# Changing a nanobody against a Reichenbachiella repeat protein

The target is a tetratricopeptide repeat-containing protein from Reichenbachiella, possibly a single domain of it. Its site is mostly helical, mixing hydrophobic and charged side chains.

Target sequence: MKSLNILIVFVIAATFANAQNKKYIKTMESSIPTIYQAESIADLDASANKFDRIGQAEADQWEPYYYASLSYVFKAFRIEDLQAKDQILDQALVVLGKASTLSENNSEIIALQGFINMIKIGVDPGTRGQTLSPKIMADYGKALKLDPNNPRANLFMGQMLYGTAQFFGTGVDDACALVDKSIMLFESEKPASSIAPSWGLPSAQQYKKQCETALAKAETQE

Starting nanobody: QVQLQESGGGLEQPGGSLRLSCATSGVLSDFNLMGWYRQAPGKQRELVATFLYFLPFNYADFVEGRFTISRDNAKNTVYLQMNGLRPEDTAVYYCHAIKKPPGTLRGYSYWGQGTQVTVSS

In silico complex, binder last:
């Protein structure tokens, strides 16, 4: 009787934990598309707030904080005012820091951190180019060391090398090789779960067109 | 005073192509943001594509890979290559730039006069 009661309690606890996890996954699956379907800044604010609340309720899950950060990144894309853009990118870094404490050595989190800092260089390149560039390169290098097949990290490194080449007036061949690699990786990507990061292919495809234009122009000028 | 001058608009068939140019009076590396907006009759002006500094940064969803922003630093010119044109792309296309002084994040906005793009239906 006592062994059977202990087994019944264990089975009930396991079915309850499984039901709560299924609810969490279902909520995340319905919430993640709102970032990509947003039509306004208000939609992205709502997405960021929702993911932050999910992260507070699910204390050991890193993904809600990752997507709260991503919501802020997409908001920053829509803002022209440089000071407001920079403040939103700071918010993205703060909330991404919460994801980092929950999942150490996470290639996706580290890649997004590097990406946010790369945008922050573009906001104030004269002040930030020397201070942020080594950190960004270290982040992308670490993300790729942890997962060489991360299509987002390959794309982001390609974008960084592209901007660097444009700044110094050098060729974009190395940058564009990474963009090509990222597209191949996006097309074969099998995300670890239904809520794992899987975004970025349209951006990579657009960046390939950037590369084609730049490489064709360099050939005619040589 | 920054001056932006668009060119390259015109009438095109569905599926056709146009290349818009924006010549600047300043050096392209001085701009924090630069790109293209459009305004259809009776509609609000909307983003098409931007650079953030040297980075191709943002494309509107309606672009769907059909348009490519590019730049020529030696000519101080930004381009919008428009392929697969649709009647819905009919609008005035504006060049836009933001430049900030050193020591502040306060940017100043500059707009070109616009160039008309018309895609027959």
């Amino acid at each position: 009787m006592k062994s059977l009661n202990i087994l019944i309690v264990f089975v009930i606890a396991a079915t309850f934990a499984n039901a709560q996890n299924k609810k969490y996954i279902k909520t995340m699956e319905s919430s993640i598309p709102t970032i990509y379907q947003a039509e306004s800044i208000a939609d992205l604010d709502a997405s960021a707030n929702k993911f932050d609340r999910i992260g507070q309720a699910e204390a050991d899950q890193w993904e809600p904080y990752y997507y709260a950060s991503l919501s802020y990144v997409f908001k920053a894309f829509r803002i022209e005012d440089l000071q407001a853009k920079d403040q939103i990118l700071d918010q993205a870094l703060v909330v991404l820091g919460k994801a980092s404490t929950l999942s150490e050595n996470n290639s996706e989190i580290i890649a997004l951190q590097g990406f946010i800092n790369m945008i922050k260089i573009g906001v104030d390149p004269g002040t930030r180019g020397q201070t942020l560039s080594p950190k960004i390169m270290a982040d992308y290098g670490k993300a790729l060391k942890l997962d060489p097949n991360n299509p987002r990290a390959n794309l982001f490194m390609g974008q960084m090398l592209y901007g660097t080449a444009q700044f110094f007036g050098t060729g974009v061949d190395d940058a564009c090789a990474l963009v090509d690699k990222s597209i191949m990786l996006f097309e074969s990507e099998k995300p670890a779960s239904s809520i794992a990061p899987s975004w970025g292919l349209p951006s990579a495809q657009q960046y390939k067109k950037q590369c084609e234009t730049a490489l064709a122009k360099a050939e005619t000028q040589e | 005073q920054v001056q932006l001058q668009e060119s390259g608009g015109g009438l095109e068939q569905p599926g056709g192509s146009l290349r818009l140019s924006c010549a600047t009076s300043g050096v392209l590396s001085d701009f924090n943001l630069m790109g293209w907006y459009r305004q259809a009759p009776g509609k609000q002006r909307e983003l098409v594509a931007t650079f953030l500094y040297f980075l191709p940064f943002n494309y509107a969803d309606f672009v769907e890979g059909r348009f490519t922003i590019s730049r020529d630093n030696a000519k101080n010119t930004v381009y919008l290559q428009m392929n697969g044109l649709r009647p819905e792309d009919t609008a005035v296309y504006y060049c836009h730039a933001i430049k900030k002084p050193p020591g502040t994040l306060r940017g100043y906005s500059y707009w070109g006069q616009g160039t008309q793009v018309t895609v027959s239906s």

Numbering runs sequentially along each chain rather than by an antibody scheme. Every structure, gain, loss and tie described here is a computational estimate, not a measurement. Each candidate derives from the incumbent, the best design so far.

## L52F and P56I

In the binder's CDR2 loop, L52 touches target I119 and G122, while P56 meets target Y162, Y207 and Q210. This candidate is predicted to outperform the starting design and becomes the incumbent. F52 adds target L82, K85 and V123, and I56 settles against F77, F115 and I119. Fuller hydrophobic packing probably helps, though neither change is isolated.

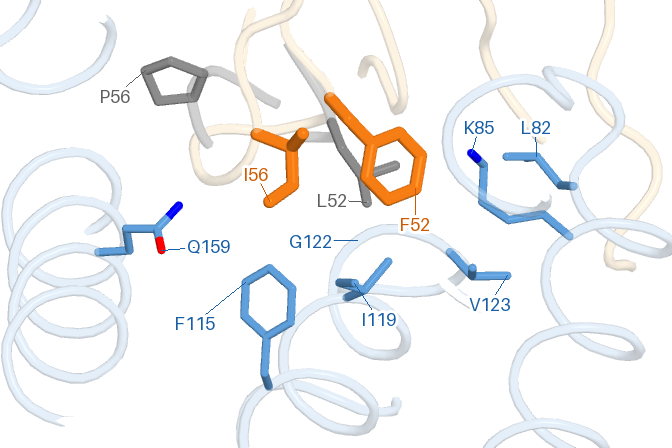
L52F and P56I near target L82, F115 and I119, with old side chains gray, new ones orange and target residues blue. Here and below, any dashes link polar atoms that lie close in one sampled model; the text counts only contacts that most of the models share.

## L33R, F52D and F57H

Binder L33 grazes target E80, F52 covers the patch around I119, and F57 meets Y207 and Q210. In predicted binding, this is a large step backward. R33 pairs with target E80 and H57 shifts to Q206, but D52 makes little contact. A carboxylate probably suits that largely nonpolar patch poorly.

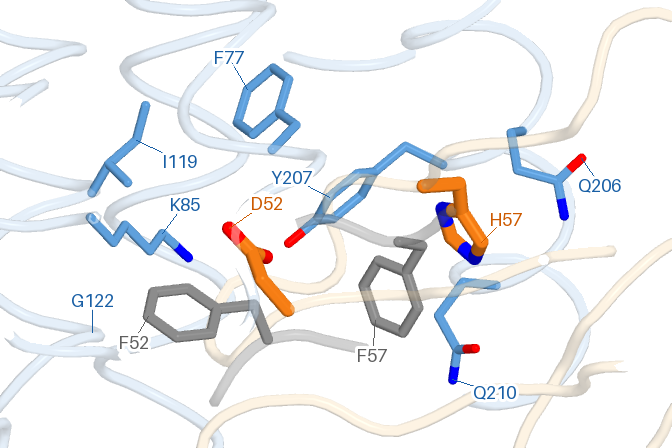
F52D and F57H with target K85, I119 and Q206.

## L33T, L55F and I98L

Binder L33 grazes target E80, L55 rests on M118, and I98 touches E80 and L82. Predicted binding improves, and all three changes carry forward. T33 has no stable partner and L98 keeps only target L82, while F55 spans M118, I121, M160 and G163. The ring may fill that space better, but its contribution is not separable.

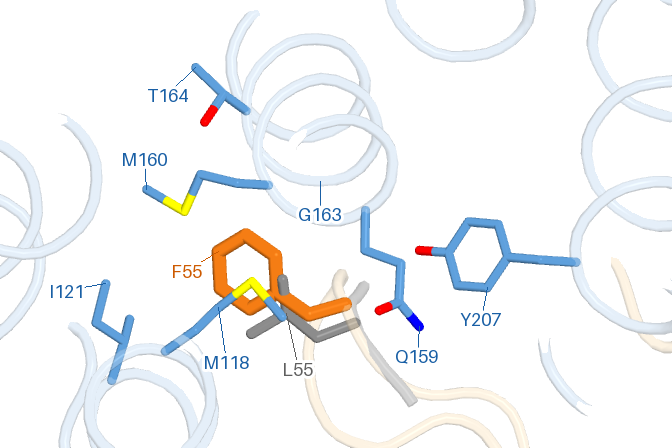
L55F with target M118, I121 and M160.

## F55Q, F57S and L105H

Binder F55 lies against the target methionines, F57 against Y162, Y207 and Q210, and L105 against Q83, D86, V123 and D124. The modelled complex is likely much looser than the incumbent's. All three replacements merely brush the target, suggesting that polar groups cannot replace the lost hydrophobic surface.

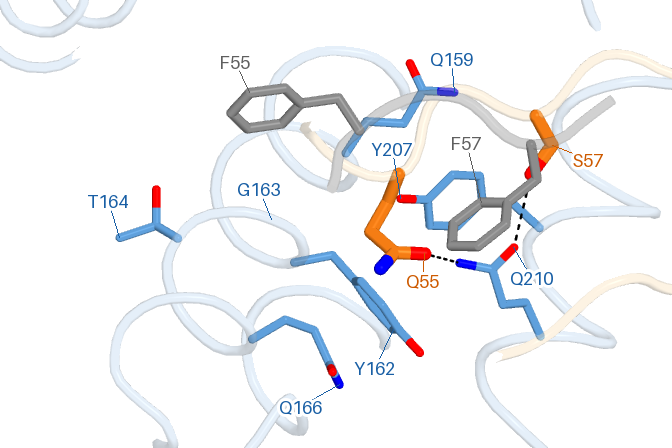
F55Q and F57S with target Y162, Y207 and Q210.

## F52E, F54Y and K100I

Binder F52 covers the target's I119 patch, F54 touches G163, Q166 and F167, and K100 forms a salt bridge with D124. With these changes, expected binding is far worse. No reliable bound arrangement emerges, so contacts cannot explain the loss. Burying a charge and removing a salt bridge are both plausible costs.

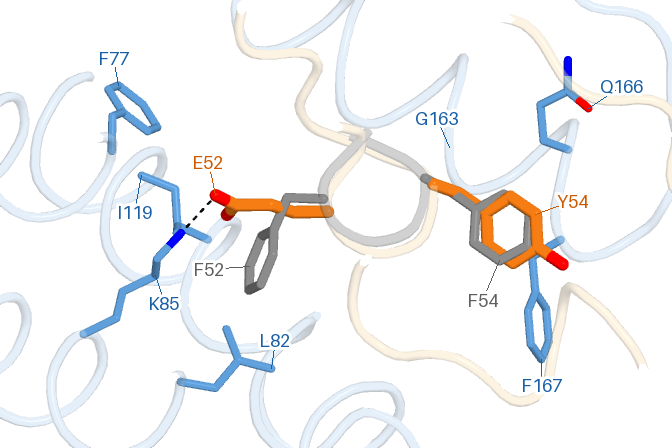
F52E and F54Y with target I119, Q166 and F167.

## S29T, F57G and K100H

Binder S29 touches target F167, F57 lies beside Y207, and K100 pairs with D124. The candidate falls far short of the incumbent in predicted binding. T29 and G57 make only glancing contacts, and H100 stays against target D124 without the salt bridge. Binder F55 also loses contacts, perhaps because glycine loosens the loop.

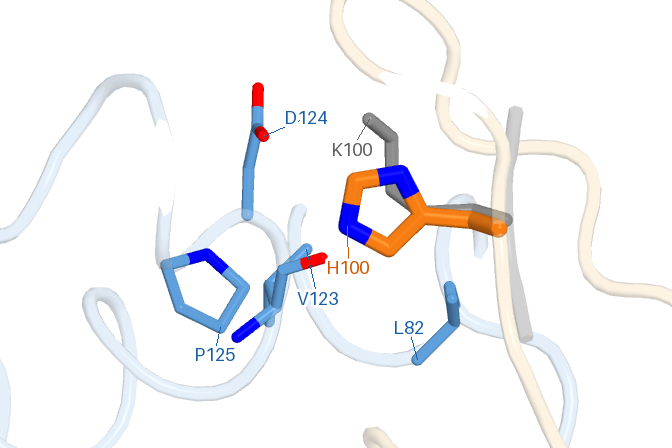
K100H with target L82, V123 and D124.

## F52V and F54W

Binder F52 spans target L82, K85, I119, G122 and V123, while F54 meets G163, Q166 and F167. For computed binding, the pair is a major setback. W54 keeps the same partners, but V52 only skims target G122. Hydrophobicity without sufficient reach appears inadequate at position 52.

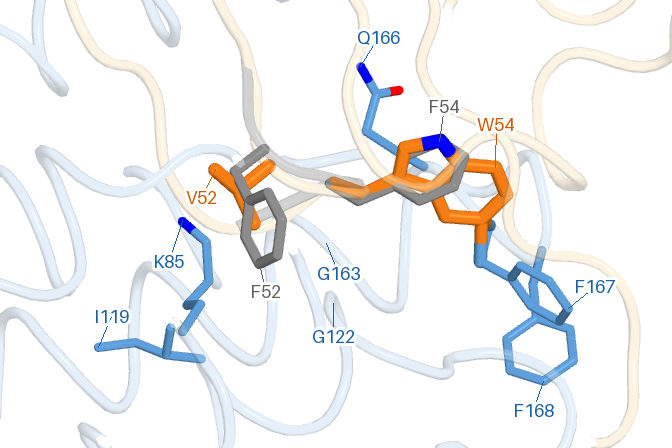
F52V and F54W with target G122, Q166 and F167.

## Y53H and F55L

Binder Y53 touches target I121, G122, P125 and F167, and F55 touches M118, I121, M160 and G163. Predicted binding suffers. H53 retains only target G122 and P125, and L55 only M118. Both smaller side chains probably leave nonpolar surface uncovered.

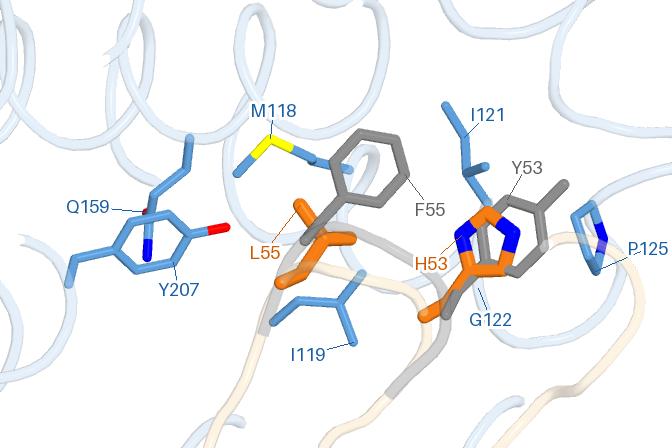
Y53H and F55L with target M118, I121 and P125.

## F55L and I56V

Binder F55 contacts target M118 and M160, among others, while I56 meets F77, F115 and I119. The complex is predicted to be much looser than the incumbent's. L55 packs against only target M118, with a backbone hydrogen bond to Q159, and V56 keeps only F77. Shrinking these neighbors likely underfills the interface.

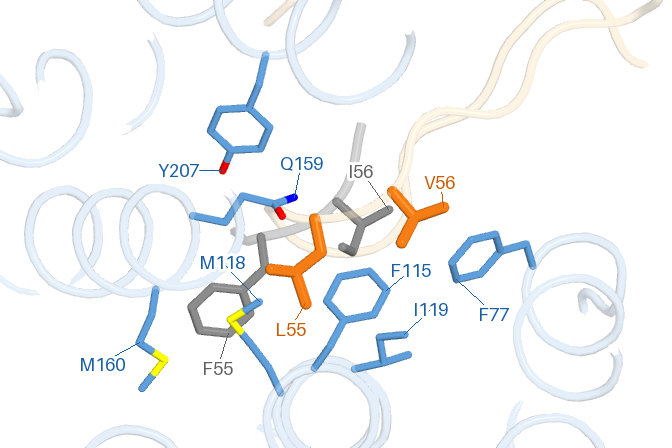
F55L and I56V with target F77, M118 and Q159.

## F52Q, Y53I and F57S

Binder F52, Y53 and F57 place rings against target I119, P125 and Y207, respectively. With all three replaced, modelled binding is far weaker. The binder cannot be placed with confidence, so lost aromatic packing is only a possible explanation.

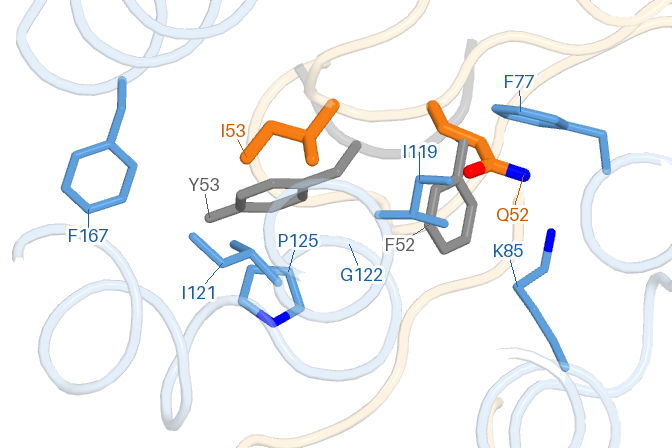
F52Q and Y53I with target I119, P125 and F167.

## F57I and S109K

Binder F57 touches target Y162, Y207 and Q210, while S109 in CDR3 has no lasting contact. This candidate surpasses the incumbent in predicted binding and replaces it. I57 keeps target Y207 and Q210, and K109 forms a salt bridge with E80. The ring at 57 seems dispensable and the charge pair may help, but the credit cannot be divided.

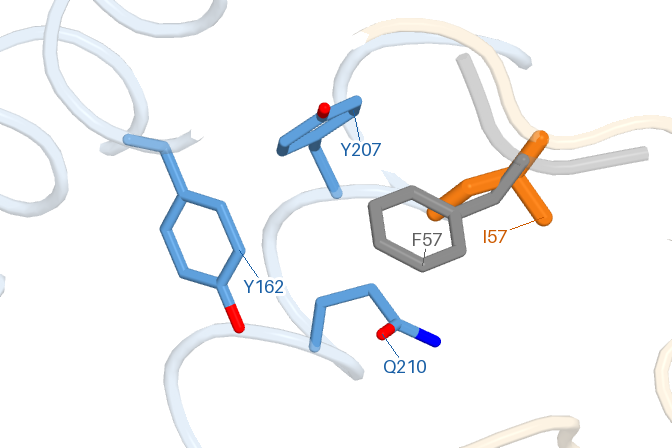
F57I with target Y162, Y207 and Q210.

## N32I and H96R

Binder N32 in CDR1 touches target L82 and hydrogen-bonds to the backbone of G122 and V123, while H96 bonds to E80. In computed binding, this is a long step back. R96 forms a salt bridge with target E80, and I32 touches L82 and P125. Isoleucine cannot reproduce the amide's hydrogen bonds, a likely cost.

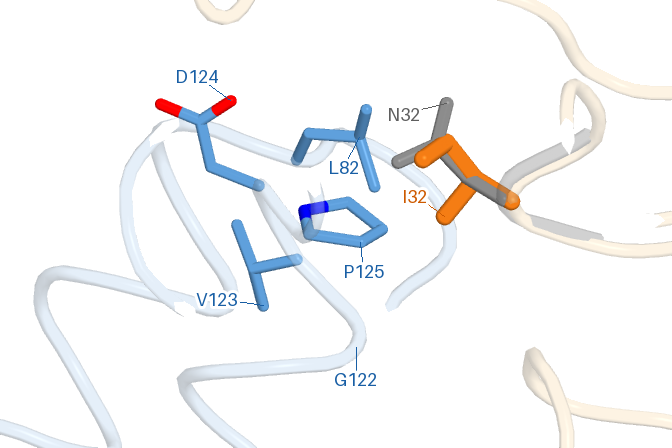
N32I with target L82, G122 and V123.

## F55L and K109N

Binder F55 reaches target M118, I121, M160 and G163, and K109 pairs with E80. Predicted binding drops sharply. L55 loses target M160 and G163, N109 finds no steady partner, and binder H96 and L98 also release E80. Reduced packing and lost charge pairing may both contribute.

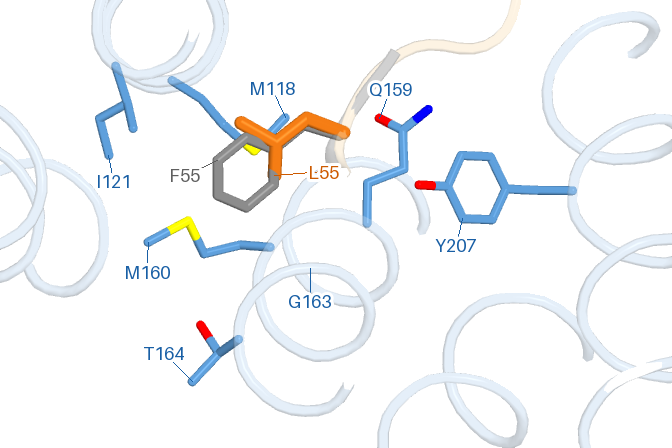
F55L with target M118, I121 and M160.

## F51H, I56Y and L105A

Binder F51 touches target Q210, I56 meets F77, F115 and I119, and L105 spans Q83, D86, V123 and D124. The modelled complex is likely looser than the incumbent's. H51 and Y56 hydrogen-bond to target Q210 and K85, respectively, but Y56 loses F115 and A105 disengages. The new bonds apparently fail to repay the lost packing.

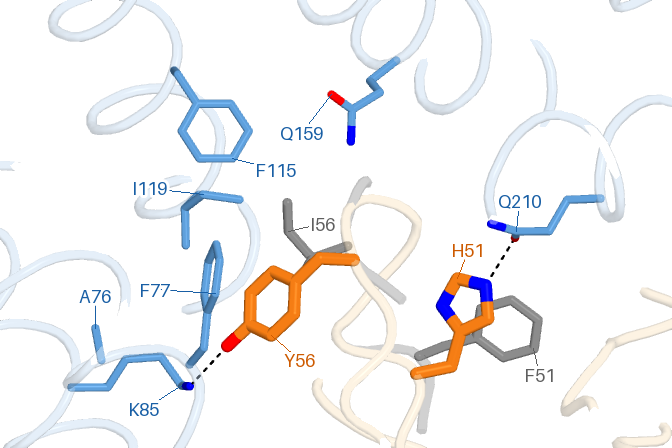
F51H and I56Y with target F77, K85 and Q210.

## F52E and I56V

Binder F52 and I56 share target I119, with F52 also lying against K85. With both changed, expected binding is much poorer. E52 forms a salt bridge with target K85, and V56 keeps F77 and F115, but neither covers I119. Binder K100 also loses target D124. One charge pair seems a poor exchange for broad packing.

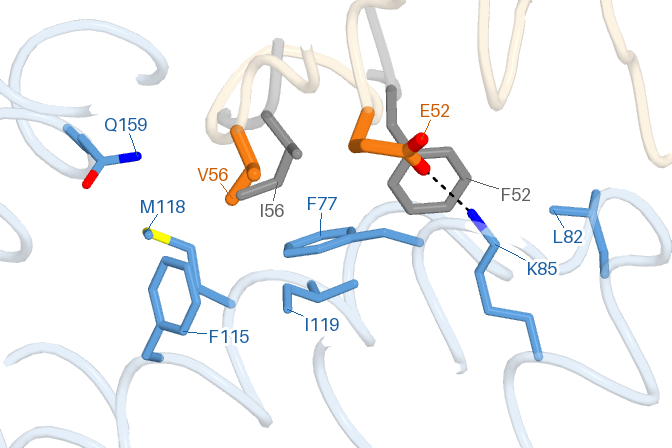
F52E and I56V with target K85, F115 and I119.

## T33K and Y53F

Binder T33 scarcely reaches target E80, and Y53 rests on I121, G122 and P125. The candidate roughly matches the incumbent in predicted binding and is not carried forward. K33 pairs with target E80, while F53 keeps the ring's contacts and adds F167. The hydroxyl appears unnecessary, and another lysine at E80 may be redundant.

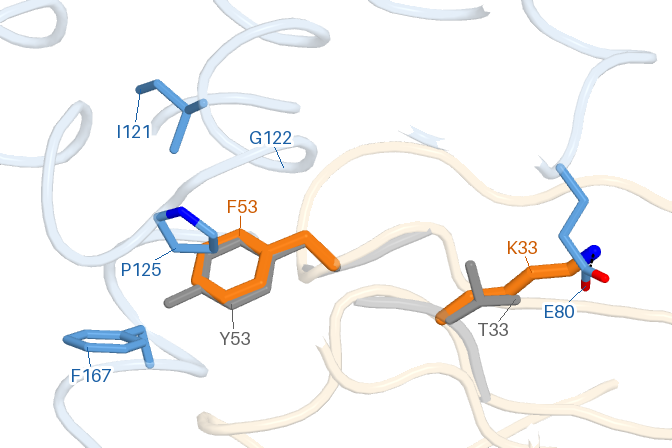
T33K and Y53F with target E80, P125 and F167.

## I56L, I57V and Y59K

Binder I56 touches target F77, F115 and I119, I57 meets Y207 and Q210, and Y59 rests on Q206. In predicted binding, this is a substantial retreat. L56 only grazes target Y207, and neither V57 nor K59 holds a contact. Side-chain shape may matter even among similar hydrophobic residues, although the added charge confounds that reading.

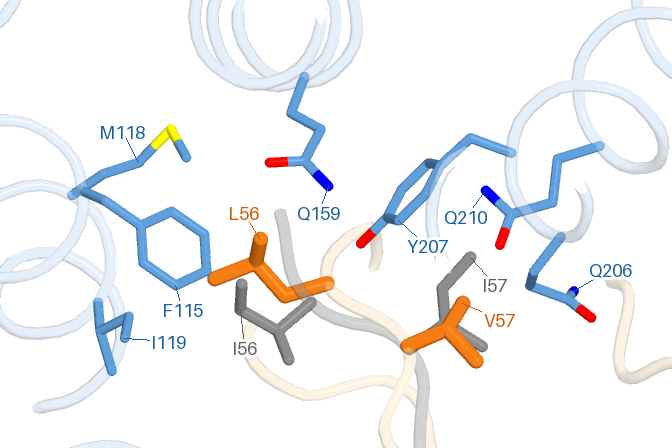
I56L and I57V with target F115, I119 and Y207.

## The final design

The overall best is the candidate that adds F57I and S109K to the retained L33T, L52F, L55F, P56I and I98L. It is predicted to bind far better than the start, with a confidently modelled interface.

Final sequence: QVQLQESGGGLEQPGGSLRLSCATSGVLSDFNTMGWYRQAPGKQRELVATFFYFFIINYADFVEGRFTISRDNAKNTVYLQMNGLRPEDTAVYYCHALKKPPGTLRGYKYWGQGTQVTVSS

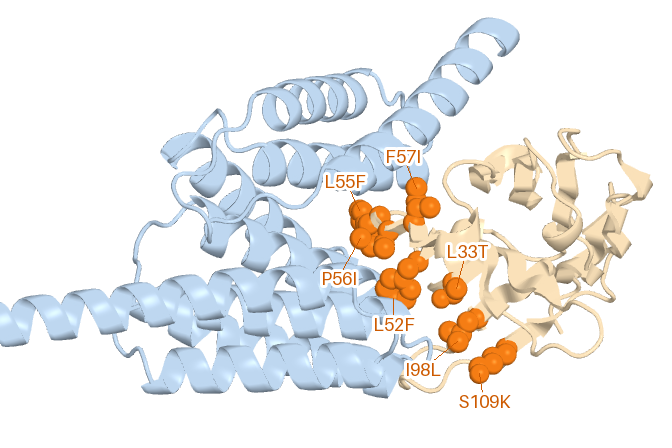
The final complex, with the target pale blue, the binder pale orange and side chains that differ from the start as orange spheres.

## What this target wants

The predictions favor a hydrophobic CDR2. Binder F52 covers the target surface around L82 and I119, rings at 53 and 54 meet target P125 and F167, and F55 spans target M118 and M160. Isoleucines at 56 and 57 suit the target surfaces at F115 and Y207.

Around that core, they favor binder N32 bonding to the target backbone, L105 supplying packing, and K100 and K109 pairing with target D124 and E80.

They disfavor small or polar residues at binder positions 52, 55 and 57, and trading broad packing for a lone salt bridge or hydrogen bond. Because every candidate combines changes, these preferences for individual positions remain inferences.